Researcher: The binder, an antibody Fv, covers a mostly helical surface of the DUF1858 domain-containing protein from Thermococcus onnurineus, where nonpolar side chains lie beside lysines and arginines.

Target: MEVKECDDNLDEIIEDTNVAKLLRAYPQSLEILVKYGFSPLQNPAMRKTLARTVTLRQAKKLLGMSDEKFEKMMEELKKLEKRD

Starting design: VH: QVQLVQSGAEVKKPGASVKVSCKASGYNFTNSFTHWVRQAPGQGLEWMGTIFEQFNFPNYAQKFQGRVSMTRDTSTSTVYMELSSLRYEDTAVYYCARVEYTLVYIDGEQRLDLTSYWGQGTLVTVSS VL: QSVLTQPASVSGSPGQSITISCTGTSSDIDDDDDVSWYQQHPGKAPKLMIYENSNRPSGVSSRFSGSKSGNTASLTISGLQAEDEADYYCFSWYDANNYVFGGGTKLTVL

Predicted starting complex, target first:
């Protein structure tokens, strides 16, 4: 059995991306998520708990975010992929 | 001390639904969340889902998606788990497990300081 | 079957140390995924013994310790006592959206 290495890589930032994995792979995503209303993530405890239970799609629903605002947030997040 | 008191045992027929309550005395929902866990007779523990009461936000185990609903009532400090379309294999003891947390500094590092409280369990029997 | 594998049983004599393992199978046990351990005596609700791999809640004996290396978590009980006879479960999230319990280990104190 192969032991899974510490793997912070995300293949792609998509609607089904888990928020905790996103934060680990791209720490700069925290600033973007908070900007778009995910303010509970300013609390490190929430980054260890709530963030593990939501995808970006579920975060949109939790925050009551419009489609337009969500697409703009996704555009900003996807820019982080290019900084590698 | 925080005490979690669950609703009493229930007997249900296949195809029915059951709603189990879990009431916390003298408590609000900040800095906490609740797991729902079941245990079939002679078997191990099975996670059903977690609710973050402050946000009224549940996360359900994939196995139970579509059959489970987790809710809360802030005025009574109560969380609920409802399981529908009951089958014989749903016979189990159902537990609520509340986790409370704070951030602390230990050895120069931020960590979660956790306390966990469990309800007494609710037996649900699915029988013809 | 659980994706977290525990031995079905372990045994030890009073005063000994024993270790219970919890291993993921090619799994998504993440470096940030924290393992908890629960103790359950017959007919009673489980009790949290370890969280975040190695932390003890207030009121849990220092005889209980936890560790994680790679995709294997371990619970070690030193100075084994009769009251430690119970079932023990590891608990962690399996992937991005699910928590999972291990299958459980029955500890017998001989």
């Amino acid at each position: 059995m192969e032991v899974k290495e510490c793997d912070d890589n995300l293949d792609e930032i998509i609607e089904d991306t888990n928020v905790a994995k996103l934060l680990r792979a791209y720490p700069q995503s925290l600033e973007i998520l908070v900007k778009y209303g995910f303010s509970p993530l300013q609390n490190p405890a929430m980054r260890k708990t709530l963030a593990r239970t939501v995808t970006l799609r579920q975060a949109k629903k939790l925050l009551g975010m419009s489609d337009e605002k969500f697409e703009k947030m996704m555009e900003e997040l996807k820019k982080l992929e290019k900084r590698d | 001390q925080v005490q979690l008191v669950q609703s009493g045992a229930e007997v249900k027929k296949p195809g029915a639904s059951v709603k189990v309550s879990c009431k916390a005395s003298g408590y609000n929902f900040t800095n906490s969340f609740t797991h729902w866990v079941r245990q079939a007779p002679g078997q191990g523990l099975e996670w059903m889902g977690t609710i973050f009461e402050q946000f009224n936000f549940p996360n359900y185990a994939q196995k139970f998606q579509g059959r489970v609903s987790m809710t809360r009532d802030t005025s009574t400090s109560t969380v609920y788990m409802e399981l529908s379309s009951l089958r014989y294999e749903d016979t189990a003891v159902y537990y609520c497990a509340r986790v409370e947390y704070t951030l602390v500094y230990i050895d120069g590092e931020q960590r979660l300081d956790l306390t966990s409280y469990w309800g007494q369990g609710t037996l649900v029997t699915v029988s013809s | 079957q659980s994706v977290l594998t525990q031995p079905a049983s372990v045994s030890g004599s009073p005063g000994q140390s024993i270790t219970i393992s919890c291993t993921g199978t090619s799994s998504d046990i993440d470096d940030d995924d924290d393992v908890s351990w629960y103790q359950q005596h017959p007919g009673k609700a489980p009790k949290l013994m370890i969280y975040e791999n190695s932390n003890r809640p207030s009121g849990v004996s220092s005889r209980f310790s936890g560790s994680k290396s790679g995709n294997t978590a371990s619970l070690t009980i030193s100075g084994l006592q009769a009251e430690d006879e119970a079932d023990y479960y590891c608990f962690s999230w399996y992937d991005a959206n699910n928590y999972v319990f291990g299958g459980g280990t029955k500890l017998t104190v001989l």

Modeller: The structures here are modelled, and every binding outcome is a prediction drawn from them, not a measurement. Numbering runs sequentially along each chain and follows no antibody scheme. Binder residues are marked heavy or light; the rest are the target's. At the start, the heavy loops cover A45, M46, T49 and L50, while acidic light-chain residues pair with K21, R24, K48 and R52.

Researcher: Heavy F52, in CDR-H2, rests against target T49, L50 and T53. Which way does predicted affinity move with heavy F52G?

Modeller: Downward, and the variant has no reliable binding pose. Glycine removes the side chain and loosens the backbone, probably leaving the patch around L50 uncovered.

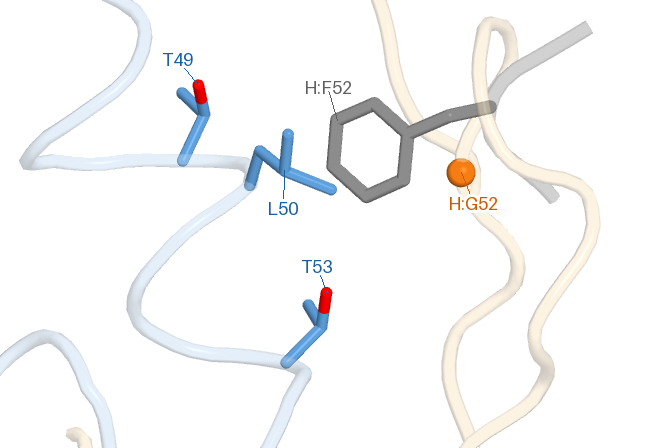
Heavy F52G beside target T49, L50 and T53, with the old side chain gray, the new residue orange and target residues blue. In every panel, a dashed line is a polar contact in that particular model; a bond that most other predictions lack is treated as absent in the text.

Researcher: Light S27, in CDR-L1, has no lasting contact with the target. With light S27T, would predicted binding suffer?

Modeller: No, it is expected to hold about steady. The pose shifts and light Y99 meets T53, but the threonine stays off the target, which may be why its extra methyl matters little. The starting design remains our reference, the best so far.

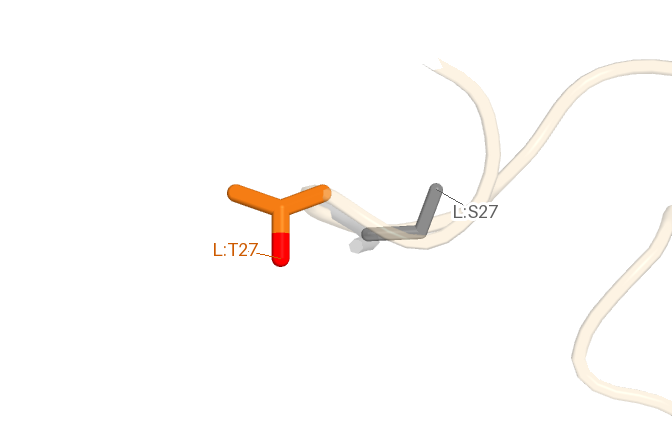
Light S27T, with the old binder laid onto the new pose and no target residue near enough to draw.

Researcher: In CDR-H3, heavy Y101 contacts A45 and M46, and heavy L103 contacts P44 and A45. Light D30 forms a salt bridge with K21, and light A96 grazes N18 and R52. How would you classify heavy Y101R and L103Y with light D30E and A96K?

Modeller: Affinity-reducing, by prediction. In a shifted pose, heavy R101 lies against N43, heavy Y103 and light E30 disengage, and light K96 only brushes R52 and T53. Heavy F52 trades T53 for M46, and light D34 loses its bridge to R52. Added positive charge may suit this basic surface poorly, but no single mutation can be blamed.

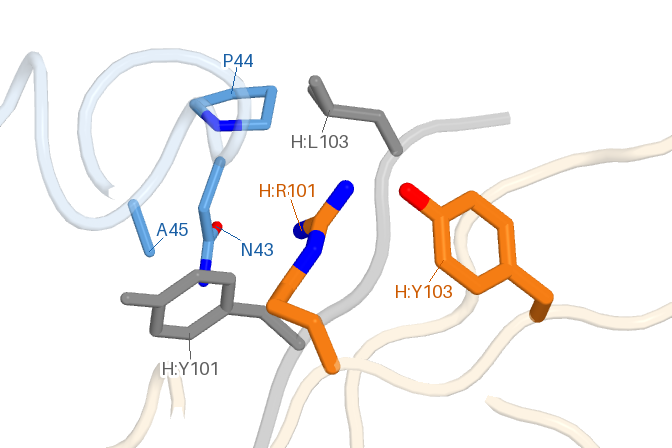
Heavy Y101R and L103Y near target N43, P44 and A45, with the old binder laid onto the new pose.

Researcher: In CDR-H2, heavy F55 covers P40, M46 and L50, and heavy F57 covers L50, V54 and L62. In CDR-L1, light D32 pairs with R24, and light D34 with K48 and R52. What is expected of heavy F55Y and F57I with light D32K and D34Q?

Modeller: Binding is predicted to improve, and this becomes the reference. The pose shifts, putting heavy Y55 on L50 and L62 and heavy I57 on V54, while light K32 and Q34 make no stable contact. Heavy F33 gains T53, heavy F52 gains M46 and heavy Y101 gains K48; heavy N59 leaves T53. A better nonpolar fit may outweigh the lost salt bridges, though the mutations' effects cannot be separated.

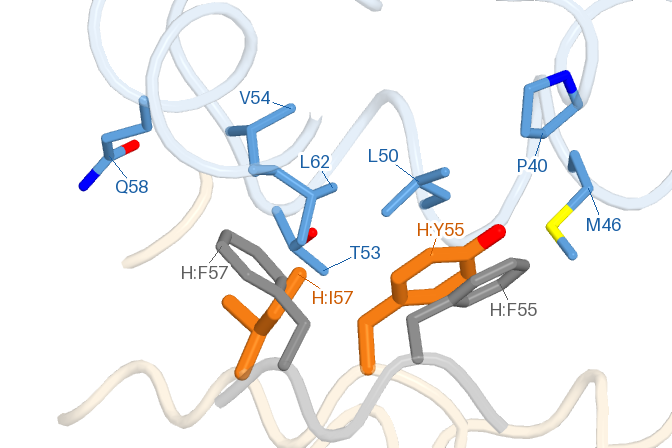
Heavy F55Y and F57I among target P40, M46, L50, V54 and L62.

Researcher: Heavy F33, in CDR-H1, now sits against T49, R52 and T53. Where does heavy F33L take the modelled affinity?

Modeller: Upward, and the mutation is carried forward. Leucine only skims T53, so the contacts alone don't explain the gain. Perhaps a smaller side chain lets the neighbouring loops settle more comfortably.

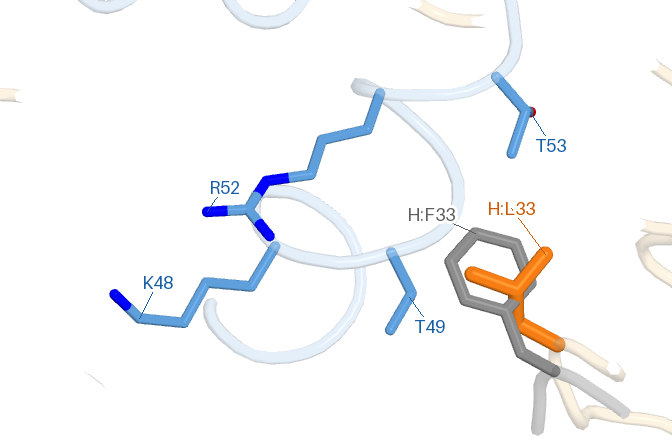
Heavy F33L beside target K48, T49, R52 and T53.

Researcher: If that leucine, just reaching T53, were replaced through heavy L33W, would predicted binding suffer?

Modeller: Yes, it is expected to. Tryptophan restores contact with T49, R52 and T53, but light W93 loses K21. Both aromatics fare worse than leucine, suggesting that bulk here compromises the fit elsewhere.

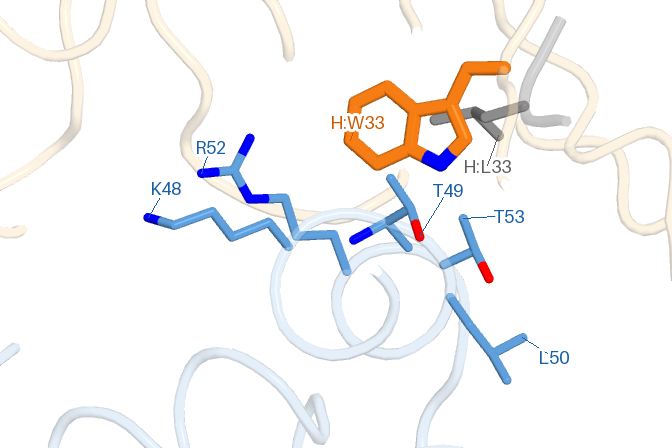
Heavy L33W beside target T49, L50, R52 and T53.

Researcher: Heavy Y55 lies on L50 and L62. Is heavy Y55V predicted to be affinity-enhancing, affinity-reducing or neutral?

Modeller: Strongly affinity-reducing, in the prediction. Valine contacts P40 and M46 instead. Heavy N59 regains T53, but heavy I57 loses V54, light A96 loses T53, and light Y94 loses its backbone hydrogen bond to K21. Valine is probably too short to span the target's leucines, with effects across the interface.

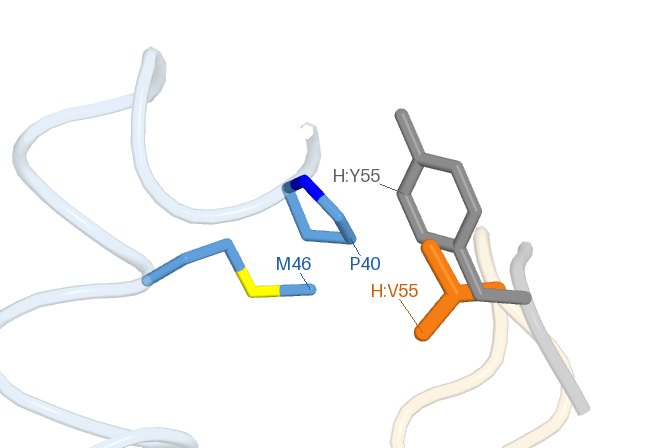
Heavy Y55V near target P40 and M46, with the old binder laid onto the new pose.

Researcher: Heavy Y101 contacts A45, K48 and T49. What is the expected outcome of heavy Y101L?

Modeller: Likely impaired relative to the reference. Leucine keeps A45 and K48 but lets go of T49, while heavy I57 picks up T53. It may cover this stretch of helix less fully than tyrosine does.

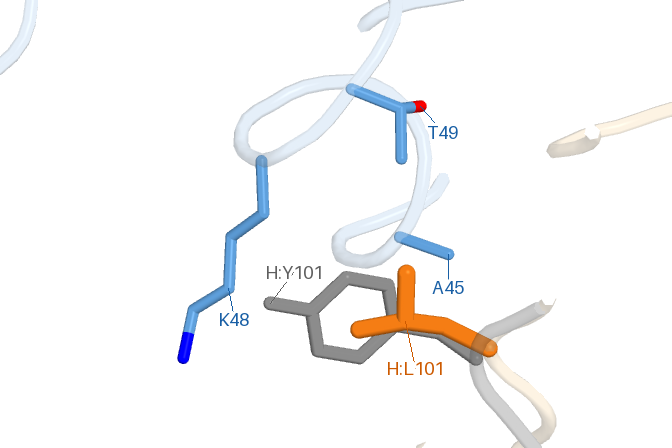
Heavy Y101L beside target A45, K48 and T49.

Researcher: Light D30, in CDR-L1, has no consistent target partner in this reference. Which way does light D30E move the computed affinity?

Modeller: Essentially nowhere, so the reference stands. The longer glutamate just reaches R24, apparently too loosely for the opposite charges to help.

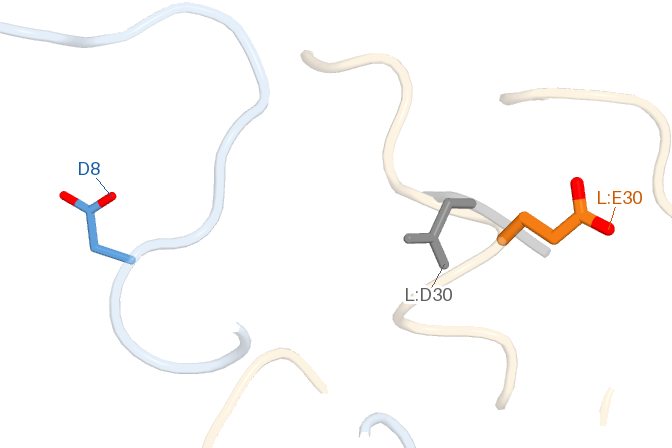
Light D30E with target D8.

Researcher: Light D95, in CDR-L3, lies against K21 and forms a salt bridge with it. Would modelled binding suffer with light D95S?

Modeller: Yes, it is predicted to suffer greatly. Serine holds no target contact and the pose shifts. Heavy Y55 loses L50, heavy I57 loses V54 and heavy Y101 loses K48, although heavy N59 gains T53. The charge pair plausibly anchors the orientation of the whole Fv.

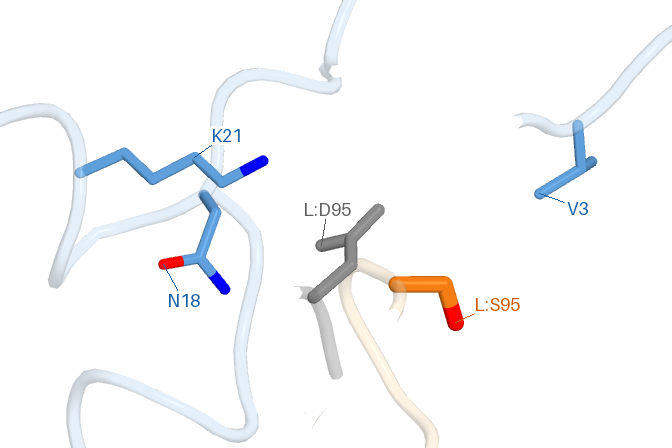
Light D95S near target V3, N18 and K21.

Researcher: Heavy L33 grazes T53, heavy F52 covers M46, T49 and L50, heavy Y55 covers L50 and L62, and light D30 is unengaged. How do you classify heavy L33R, F52Y and Y55F with light D30P?

Modeller: As sharply reducing predicted affinity. No dependable pose emerges, so there are no new contacts to interpret. Arginine near target R52 could be repelled, and proline could distort CDR-L1, but either aromatic swap might also contribute.

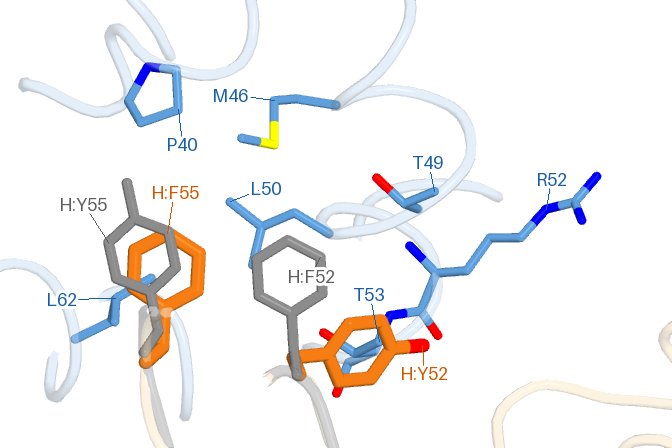
Heavy F52Y and Y55F near target M46, T49, L50 and L62, with the variant laid onto the earlier design's pose.

Researcher: What is expected when heavy Y55T replaces the tyrosine lying on L50 and L62?

Modeller: Predicted binding is greatly impaired relative to the reference, and the variant cannot be placed on the target with confidence. Threonine is short and branched like valine, and more polar, which supports the idea that this site needs a large nonpolar face.

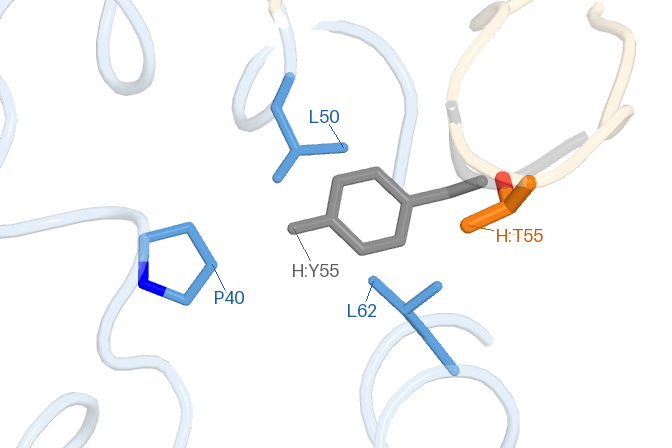
Heavy Y55T near target P40, L50 and L62, with the variant laid onto the earlier design's pose.

Researcher: Heavy Y101F removes the hydroxyl from the ring that meets A45, K48 and T49. Which direction does predicted affinity take?

Modeller: Steeply downward. Phenylalanine keeps A45 and T49 but exchanges K48 for M46. Leucine also lacks the hydroxyl and also falls short, so that group may help position the side chain. No hydrogen bond from it to the target is evident, however, and the contacts don't explain the size of the drop.

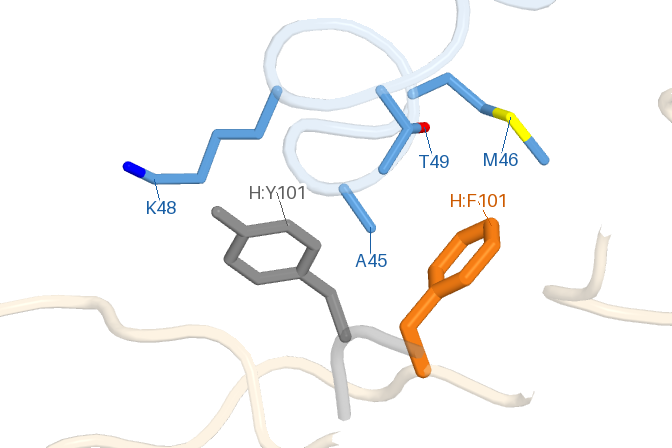
Heavy Y101F beside target A45, M46, K48 and T49.

Researcher: Heavy F52 contacts M46, T49 and L50, while light D30 has no regular partner. In CDR-L3, light W93 meets N18, A20, K21 and R52, and light Y94 makes a backbone hydrogen bond to K21. Would predicted binding suffer with heavy F52L plus light D30G, W93F and Y94I?

Modeller: No, it is expected to stay about level, and the reference is unchanged. Heavy L52 covers T49, L50 and T53, light F93 keeps A20 and R52, light I94 brushes K21, and light G30 remains unengaged. The smaller hydrophobic side chains seem to preserve enough of the fit, although gains and losses could be cancelling.

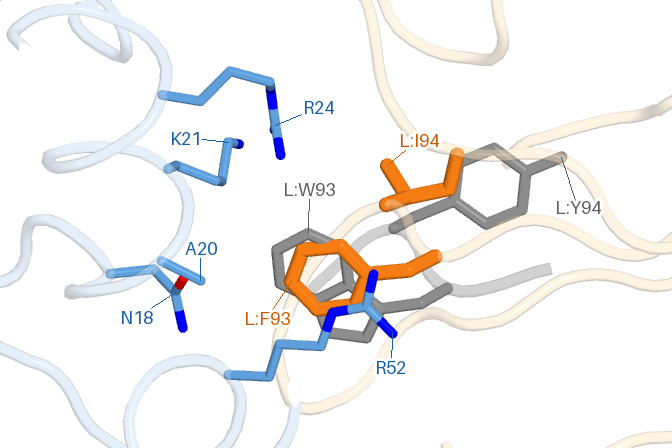
Light W93F and Y94I near target N18, A20, K21, R24 and R52.

Researcher: Heavy N31, in CDR-H1, makes no sustained target contact. Is heavy N31G enhancing, reducing or neutral for predicted affinity?

Modeller: Enhancing, so it becomes the reference. Glycine makes no sustained contact either, leaving the gain unexplained at that site. Its backbone freedom might let the loop carrying heavy L33 adopt a more suitable shape.

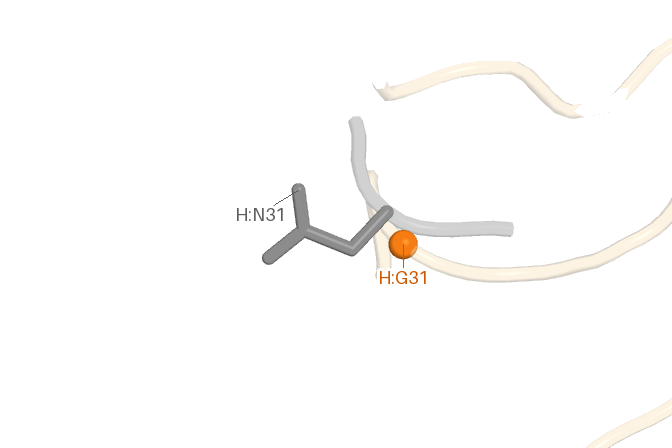
Heavy N31G, with no target residue near enough to draw.

Researcher: Which design is best overall?

Modeller: The one carrying heavy N31G, F33L, F55Y and F57I with light D32K and D34Q. It is predicted to bind far better than the starting design, with a confidently modelled interface.

Final design: VH: QVQLVQSGAEVKKPGASVKVSCKASGYNFTGSLTHWVRQAPGQGLEWMGTIFEQYNIPNYAQKFQGRVSMTRDTSTSTVYMELSSLRYEDTAVYYCARVEYTLVYIDGEQRLDLTSYWGQGTLVTVSS VL: QSVLTQPASVSGSPGQSITISCTGTSSDIDDKDQVSWYQQHPGKAPKLMIYENSNRPSGVSSRFSGSKSGNTASLTISGLQAEDEADYYCFSWYDANNYVFGGGTKLTVL

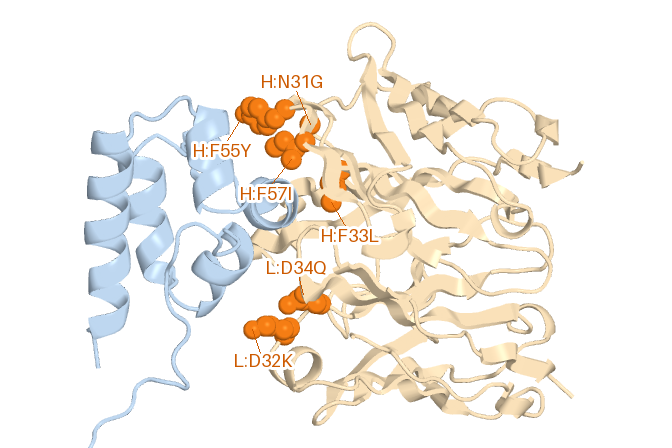
The final complex, with the target pale blue, the binder pale orange and side chains that differ from the start as orange spheres.

Researcher: What does this target want from a binder?

Modeller: The predictions favor nonpolar coverage from the heavy chain: heavy F52 over M46, T49 and L50, heavy Y55 across L50 and L62, and heavy I57 on V54. They prefer tyrosine specifically at heavy 101, against A45, K48 and T49, along with leucine over an aromatic at heavy 33 and glycine over asparagine at heavy 31.

On the light chain, the favored design pairs light E52 with K48 and lays light W93 against N18, A20, K21 and R52. Aspartate is strongly preferred to serine at light 95, although its bridge to K21 is not among the final model's contacts. Not every charge pair is needed, since light K32 is tolerated even beside the like-charged R24. Leucine at heavy 52 and phenylalanine at light 93 also appear acceptable, but only one combination supports that.

The predictions argue against glycine at heavy 52, short branched side chains at heavy 55, bulky rings at heavy 33, and removing either the hydroxyl of heavy Y101 or the charge of light D95.